# Mutational analysis of a minibinder against an arsenate reductase family protein

The target was an arsenate reductase family protein.

Target sequence: MALDFYWYPKCGTCRKAKKWLEDHGKEINGIHIAEQPPSKEKLKELYEKSGLELKKFFNTSGQKYRELGLKDKLQSMSEDEQLELLASDGMLIKRPITTDGSKVTVGFKEDQFKTYWL

Starting binder sequence: GRAERFRRRFKRRFPMSFRDFIRENFEDEADLVRGARSDEELLQRIVDWLDESDLEDFFDEAEEFF

The predicted pose of the binder on its target:
Amino acid sequence: MALDFYWYPKCGTCRKAKKWLEDHGKEINGIHIAEQPPSKEKLKELYEKSGLELKKFFNTSGQKYRELGLKDKLQSMSEDEQLELLASDGMLIKRPITTDGSKVTVGFKEDQFKTYWL
Amino acid sequence: GRAERFRRRFKRRFPMSFRDFIRENFEDEADLVRGARSDEELLQRIVDWLDESDLEDFFDEAEEFF
């Protein structure tokens, strides 16, 4: 069964993760987060299934995150407001996001990918 | 401090200049490269911007390239 893979092709981390999955025989359904941004409802589902803090879904080193001053603002925002913000601009979303519908990973770490996807 | 720790980590792991590495692989961070006059200045900007856990994640991610 193919993994859903939310990515941005110009992101080096995304390209490494994609190659790693393909090299290990995984089929992926690539979803371009800037052209086909996930909905607020989809992001909520991914967040809830991930077991991660919602902050981990933000691209904290990214230009949009810095421009909006989110380093200083996130802790004063509700989860609903944070999900709405993530849905408003796919460039705010940490990527890649990989899921089989049950498990979710954010970012790329080889040891984590071995545990989750092999 | 923090920059010194990550400066040593950078020098051991990356075969190219840090600026070139960021420009080629971390497009969202490329605007920081345009404002930095050296690898050291770029590293300091990233260290100043990110809190400790985000900085660890950033460098962990960068190290996966090697």
């Amino acid at each position: 069964m193919a993994l859903d893979f939310y990515w941005y092709p110009k992101c080096g981390t995304c390209r490494k993760a994609k190659k790693w999955l393909e090299d290990h025989g995984k089929e992926i359904n690539g979803i371009h987060i800037a052209e086909q941004p996930p909905s607020k409802e989809k992001l909520k589902e991914l967040y809830e299934k991930s077991g991660l803090e919602l902050k981990k879904f933000f691209n904290t080193s990214g230009q949009k995150y810095r421009e909006l001053g989110l380093k200083d603002k996130l802790q004063s925002m509700s989860e609903d407001e944070q999900l709405e913000l993530l849905a408003s601009d796919g460039m705010l979303i940490k990527r890649p996001i990989t899921t089989d519908g049950s498990k979710v990973t954010v970012g790329f770490k080889e040891d984590q990918f071995k545990t989750y996807w092999l | 401090g923090r920059a010194e720790r990550f400066r040593r980590r950078f020098k051991r792991r990356f075969p190219m200049s840090f600026r070139d590495f960021i420009r080629e692989n971390f497009e969202d961070e490329a605007d920081l490269v345009r404002g930095a006059r050296s690898d050291e200045e770029l590293l300091q900007r990233i260290v100043d911007w990110l809190d400790e856990s985000d900085l660890e994640d950033f460098f962990d991610e960068a190290e996966e390239f090697f």

Nothing was tested in the laboratory: all structures and effects on binding are computed predictions.

## K11→R/E27→P

The first design mutated binder K11, which lay in helix 1 without lasting target contact, and E27, which rested against target K10 from the start of helix 3. Predicted affinity increased greatly, making this the best design so far. R11 stayed out of the interface, whereas P27 touched target Y8, K10 and C11. Nearby, binder N25 gained contacts with target G12 and R15, and binder E24 a backbone hydrogen bond to R15. Proline suits a helix's first turn and may have steadied this region, although the two mutations were not separated.

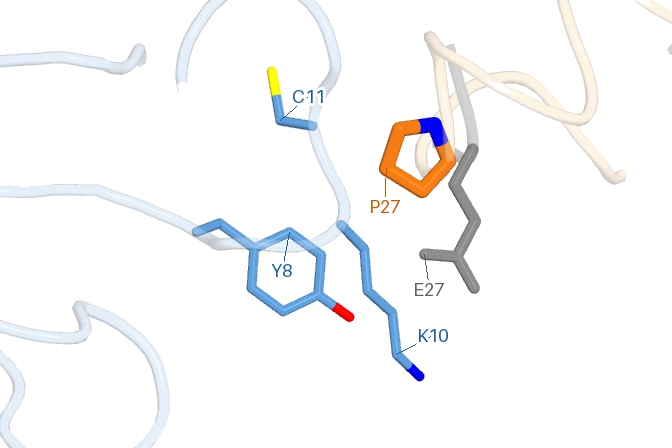
E27→P beside target Y8, K10 and C11, with the old side chain gray, the new one orange and target residues blue. The close-ups each come from a single predicted structure, whose polar contacts are dashed; a bond that most other predictions lack is treated as absent in the text.

## D57→E/E61→I

In binder helix 5, D57 formed a salt bridge with target K56, while E61 bridged to target K94 and hydrogen-bonded to T13. Mutating both decreased predicted affinity sharply, and the best design so far was retained. The binder shifted, with E57 pairing with K94 instead of K56 and I61 lying against target G12 and T13. One acid apparently could not do the work of two.

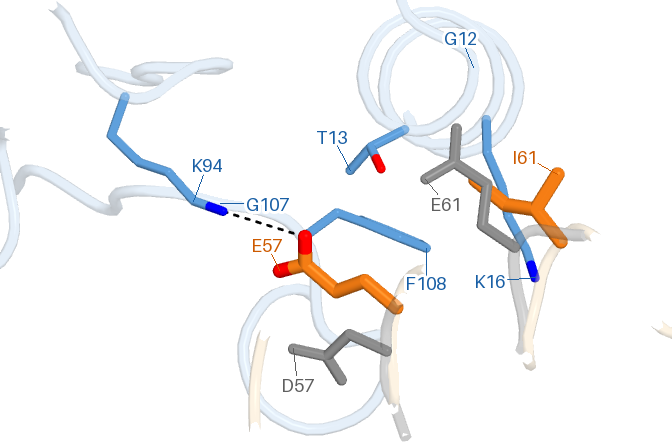
E61→I and D57→E near target G12, T13, K16 and K94, with the old binder laid onto the new pose.

## D28→N/E61→K

Binder D28, in helix 3, paired with target R95, hydrogen-bonded to N59 and made backbone bonds with Q63 and R66. It was mutated along with E61, the partner of target K94. A large decrease in predicted affinity followed, and the pair was dropped. No binding arrangement could be reliably modelled. Neutralizing one acid and reversing the charge of another probably left a poor match for these basic target residues.

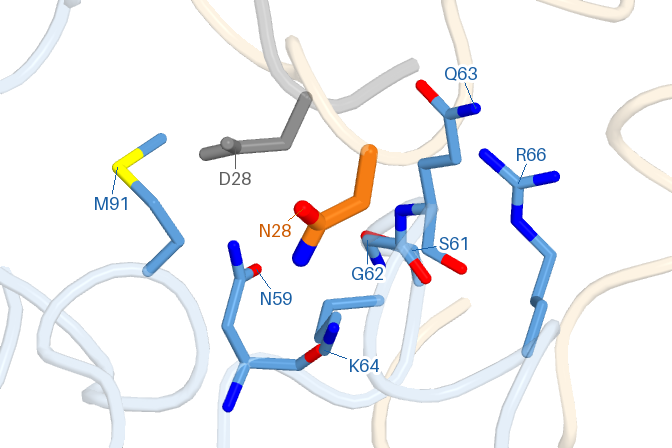
D28→N near target N59, S61, Q63 and R66, with the variant laid onto the earlier pose.

## R7→L/F14→M

Neither R7 nor F14, both in binder helix 1, touched the target consistently. Replacing them increased predicted affinity, and this became the best design so far. L7 and M14 also stayed clear of the target, and binder W49 lost a hydrogen bond to the backbone of target T60, so the contacts did not explain the gain. Reduced positive charge or altered internal packing may have contributed.

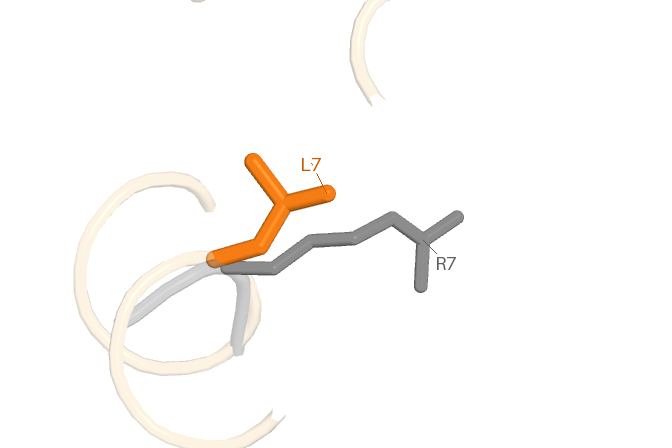
R7→L, with no target residue close enough to be drawn.

## W49→D/E61→Q

W49, in binder helix 4, lay against target R66 and made a backbone hydrogen bond to K71; binder E61 engaged target T13 and K94. With both mutated, predicted affinity decreased steeply, so neither change was kept. D49 formed a salt bridge with R66 but lost the K71 bond, and Q61 held T13 but not K94. The new ion pair seemingly could not make up for losing an aromatic surface and the K94 bridge.

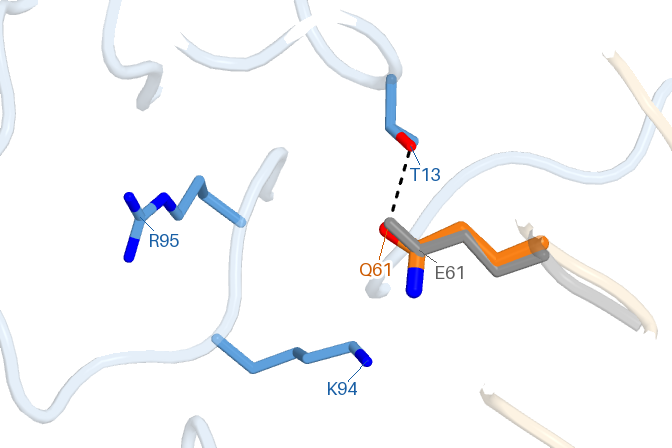
E61→Q beside target T13, K94 and R95.

## D60→S/E61→K

The neighboring binder acids D60 and E61 paired with target K109 and K94, respectively. Their joint mutation brought a large decrease in predicted affinity and was discarded. The model could not place the binder with confidence, plausibly because this stretch of helix 5 now offered two target lysines a positive charge in place of two negative ones.

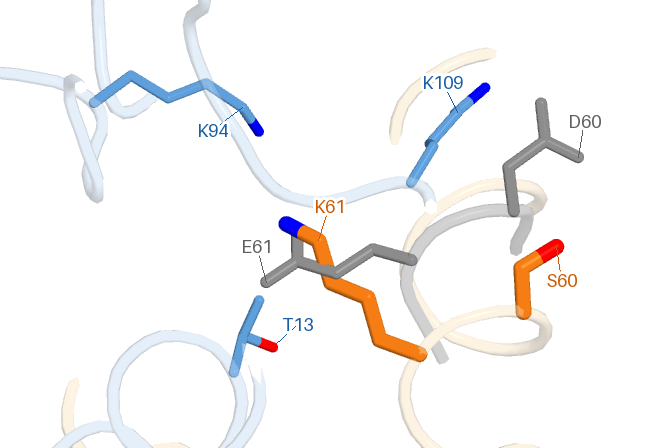
E61→K and D60→S near target T13, K94 and K109.

## D28→G/L32→V

Both mutations fell in binder helix 3, where D28 engaged target N59 and R95, and L32 leaned on target R66. Predicted affinity decreased heavily, leaving the best design so far unchanged. No dependable complex emerged. Glycine cannot make side-chain bonds, and both new residues favor helices less than leucine does, so contacts and helix stability may have suffered together.

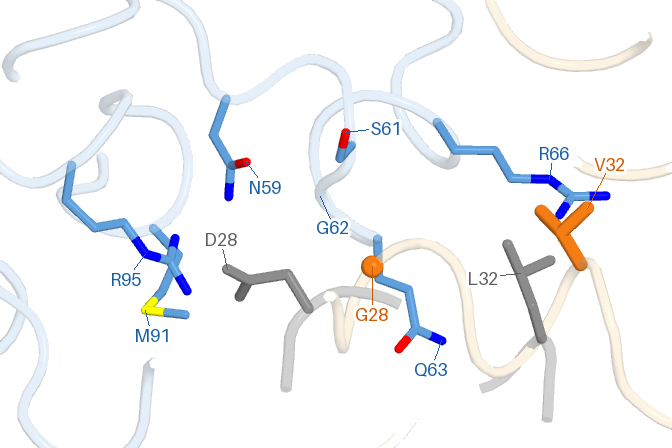
D28→G and L32→V near target N59, S61, R66 and R95.

## D28→E/F65→Y

This design lengthened binder D28, the partner of target N59 and R95, and added a hydroxyl to F65, which sat against target G12 and K16 near the end of helix 5. The decrease in predicted affinity was large, and the design was set aside. E28 kept both partners and reached target M91, but the binder moved. Its Y65 made no lasting contact, and its E24 and N25 let go of target R15 and G12, respectively. Either larger side chain may have displaced it; preserving the charge at position 28 was not enough.

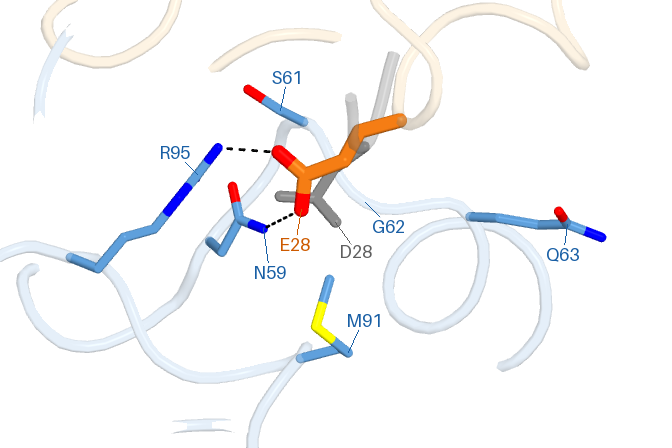
D28→E among target N59, S61, M91 and R95.

## L32→I/E61→R

Binder L32 touched target R66, and binder E61 joined target T13 and K94. Mutating them decreased predicted affinity by a wide margin, so both original residues stayed. I32 still met R66, but R61 put a positive charge beside K94, which gained a salt bridge from binder D57. Binder D28 also lost its backbone bonds with target Q63 and R66. Repulsion at position 61 was a likely contributor.

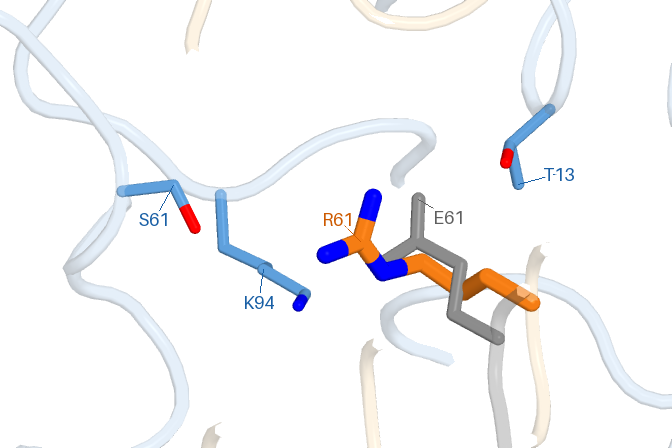
E61→R beside target T13, S61 and K94.

## L32→E/E61→M

The same binder positions, facing target R66 and the T13/K94 pair, next received an acid and a nonpolar residue. Predicted affinity showed a large decrease, and the design went no further. E32 bridged to R66, but M61 only grazed T13 and K94, and binder D28 again lost its backbone bonds. As with D49, an added acid at R66 apparently did not compensate for the accompanying losses.

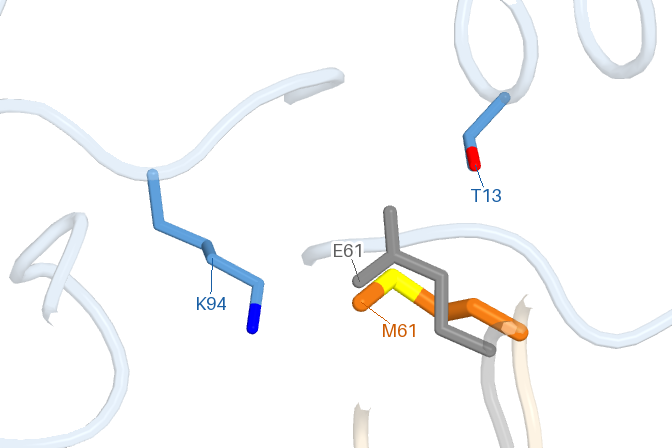
E61→M beside target T13 and K94.

## P15→G/I22→L

Binder P15, in the loop after helix 1, and I22, in helix 2, had no persistent target contacts. Their mutation increased predicted affinity, yielding a new best design so far. Neither replacement engaged the target. However, binder D28 settled against target S61 and G62, and W49 regained its bond to the target T60 backbone, while P27 lost target Y8 and C11, and D28 its backbone bond with Q63. These mixed changes gave no clear explanation, though a more flexible loop or a repacked core may have adjusted the fit.

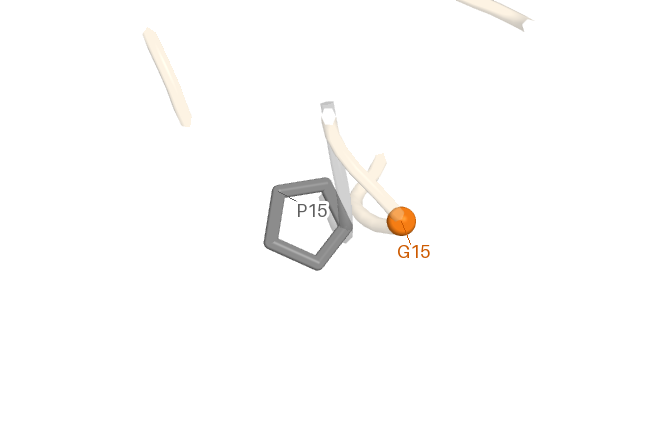
P15→G, with no target residue near enough to be shown.

## E29→D/D60→E

Binder E29, in helix 3, touched and hydrogen-bonded to target S61, while binder D60 paired with target K109. Exchanging the two acid types decreased predicted affinity drastically, and the exchange was not adopted. The binder's position became uncertain. Since charge was unchanged, side-chain reach or helix preference probably mattered at one or both sites.

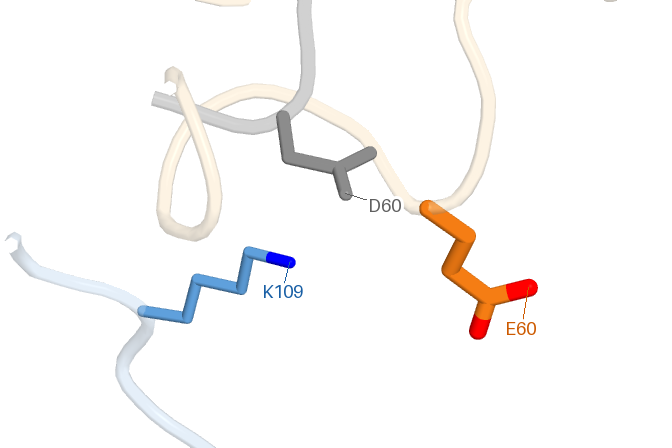
D60→E beside target K109, with the variant laid onto the earlier pose.

## F26→Q/P27→E

F26, in the binder loop before helix 3, only brushed target T13, and P27 rested on target K10. Mutating the former and restoring the starting glutamate at the latter caused a large decrease in predicted affinity, so F26 and P27 remained. Q26 skimmed target C11, G12 and T13, and E27 touched K10 and hydrogen-bonded to Y8. Yet two contacts that had arrived with the proline vanished: binder E24 to target R15, and binder N25 to target G12. F26, P27 or both may have shaped this turn.

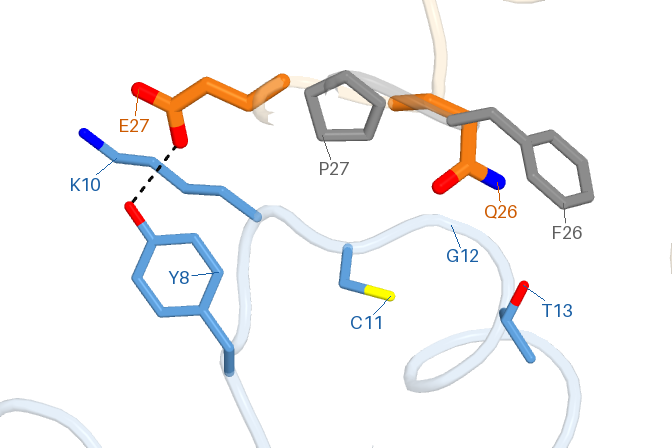
P27→E and F26→Q near target Y8, K10, C11, G12 and T13.

## F26→L/D31→E

Binder F26, with its marginal contact to target T13, was mutated together with D31, which reached from helix 3 to form a salt bridge with target R66. Predicted affinity decreased strongly, and the best design so far stood. No reliable placement was found. Although both mutations were conservative, leucine may have supported the turn less well, or the longer acid may have fitted R66 poorly.

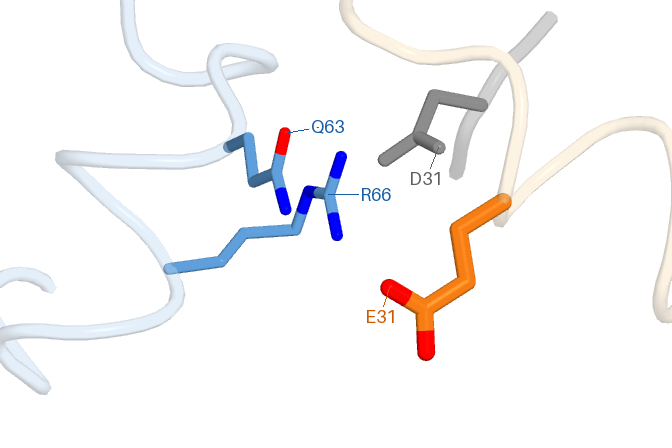
D31→E near target Q63 and R66, with the variant laid onto the earlier pose.

## F26→R/E64→D

This design paired a mutation of binder F26, beside target T13, with one of E64 in helix 5. E64 lay against target K16, F108, K109 and E110, and hydrogen-bonded with K16 and the E110 backbone despite sharing the charge of E110. The result was a large decrease in predicted affinity, and neither mutation was retained. The complex was poorly defined. Arginine may have disturbed the turn, while aspartate may have been too short to span the E64 site.

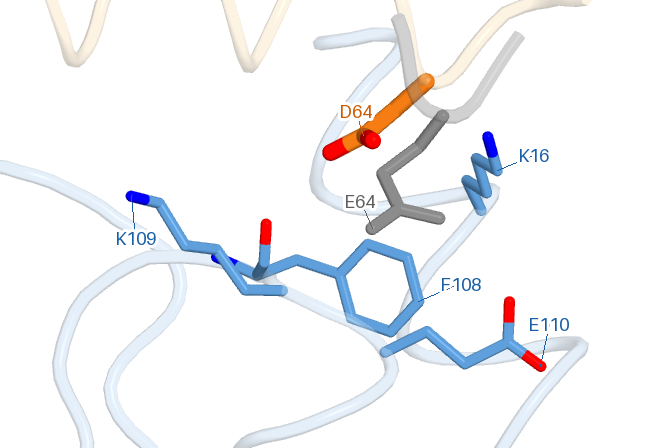
E64→D among target K16, F108, K109 and E110.

## E61→Y/E64→D

One helical turn apart, binder E61 contacted target T13 and K94, and E64 contacted target K16 and F108 through E110. Predicted affinity decreased greatly when both were mutated, so the glutamates were kept. The model gave no trustworthy arrangement. Tyrosine added bulk without a charge for K94, and the shorter acid may have weakened the adjoining contacts.

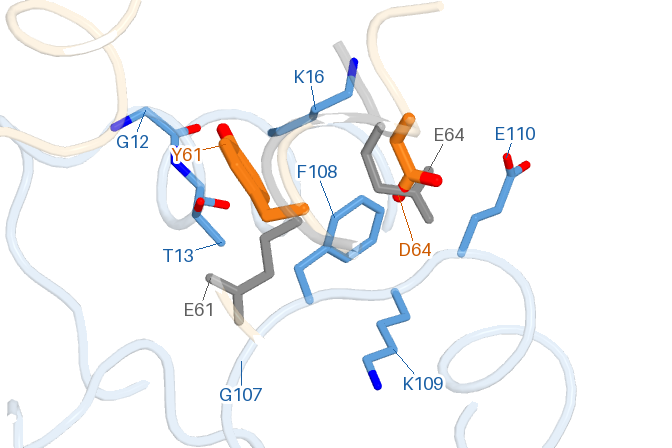
E64→D and E61→Y near target T13, K16, F108, K109 and E110, with the variant laid onto the earlier pose.

## E29→L/D60→P

Binder E29 and D60, the partners of target S61 and K109, were both given nonpolar side chains. This produced a steep decrease in predicted affinity and was not carried forward. Where the binder sat could not be resolved. Leucine cannot hydrogen-bond to serine through its side chain, and proline, besides removing a charge, probably distorted the middle of helix 5.

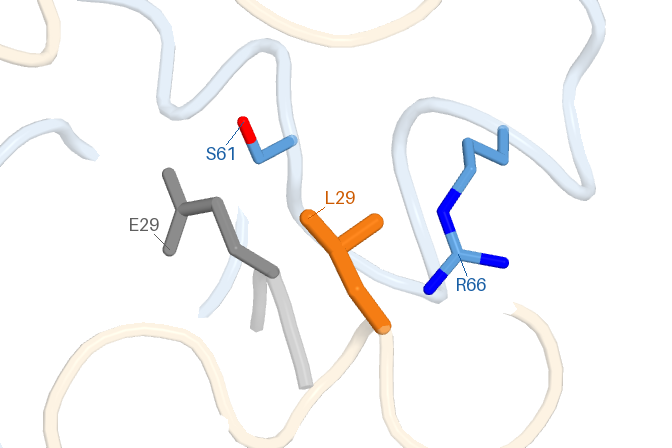
E29→L near target S61 and R66, with the variant laid onto the earlier pose.

## D28→N/E29→S

Binder D28 engaged target N59, S61, G62 and R95, and the adjacent E29 bonded to S61. Making both neutral decreased predicted affinity severely, and the best design so far was unchanged. No convincing complex was obtained. Although polar, asparagine could not form the R95 salt bridge, and serine was probably too short to reach target S61.

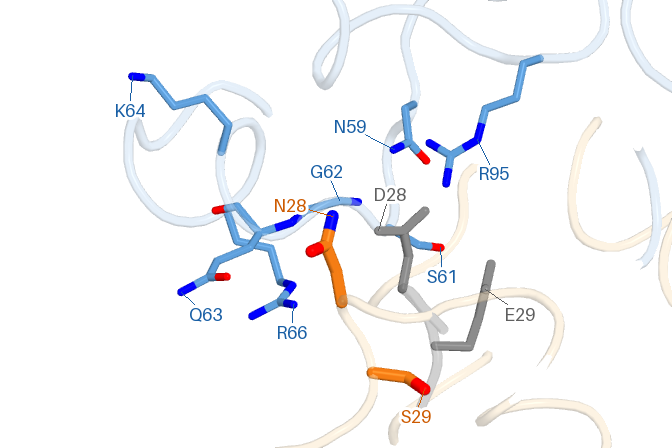
D28→N and E29→S near target N59, S61, G62 and R95, with the variant laid onto the earlier pose.

## E24→K/E64→I

E24, in binder helix 2, made a backbone hydrogen bond to target R15, while binder E64 met target K16 and F108 through E110. Predicted affinity underwent a large decrease, and both mutations were rejected. The binding mode was left undetermined. Lysine may have been repelled by R15, and isoleucine, though it removed the like charge beside E110, offered no side-chain hydrogen bond.

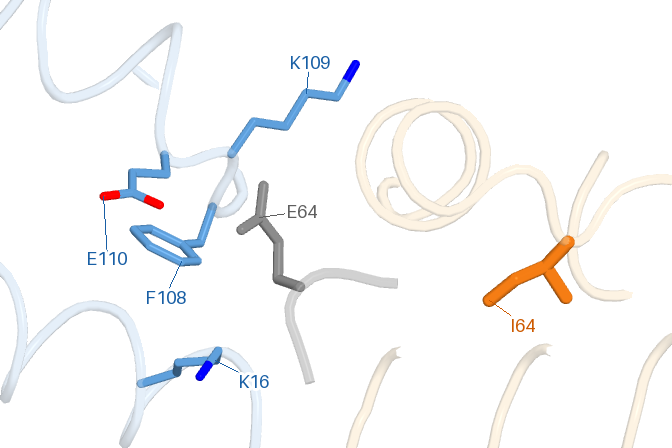
E64→I among target K16, F108, K109 and E110, with the variant laid onto the earlier pose.

## The resulting design

The best design overall carried R7→L/K11→R/F14→M/P15→G/I22→L/E27→P. Its predicted affinity was much greater than that of the starting binder, and its interface was modelled with confidence.

Final binder sequence: GRAERFLRRFRRRMGMSFRDFLRENFPDEADLVRGARSDEELLQRIVDWLDESDLEDFFDEAEEFF

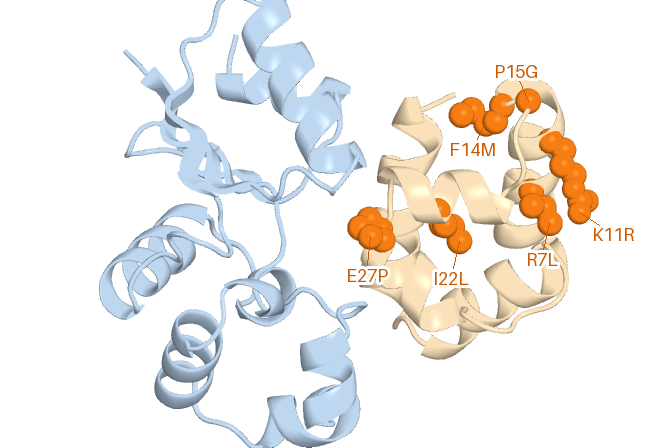
The whole final complex, with the target pale blue, the binder pale orange and side chains that differ from the start as orange spheres.

## What the predictions favored

The predictions favored an acidic binder face matched to the target's lysines and arginines, although paired mutations left individual contributions uncertain. In binder helix 3, this meant aspartate at 28 for target N59 and R95, glutamate at 29 for S61, and aspartate at 31 and leucine at 32 for R66. In helix 5, it meant aspartates at 57 and 60 for target K56 and K109, glutamate at 61 for T13 and K94, and glutamate at 64 for K16 and the F108–E110 segment. Binder D51, S53 and D54 also engaged target K55 or K56, but were never varied.

Among the binder's uncharged residues, the favored arrangement had tryptophan at 49 against target Y65, R66 and K71, and phenylalanine at 65 against G12 and K16. Phenylalanine at 26 and proline at 27 appeared to support the turn that presented binder E24 and N25 to target R15 and G12.

The predictions argued against neutralizing or reversing the interface acids, particularly binder D28 and E61, and against proline within helix 5. Even exchanges between aspartate and glutamate appeared only in designs of much lower predicted affinity. The gains came from designs that left these acids intact and changed the start of helix 3 or positions outside the interface.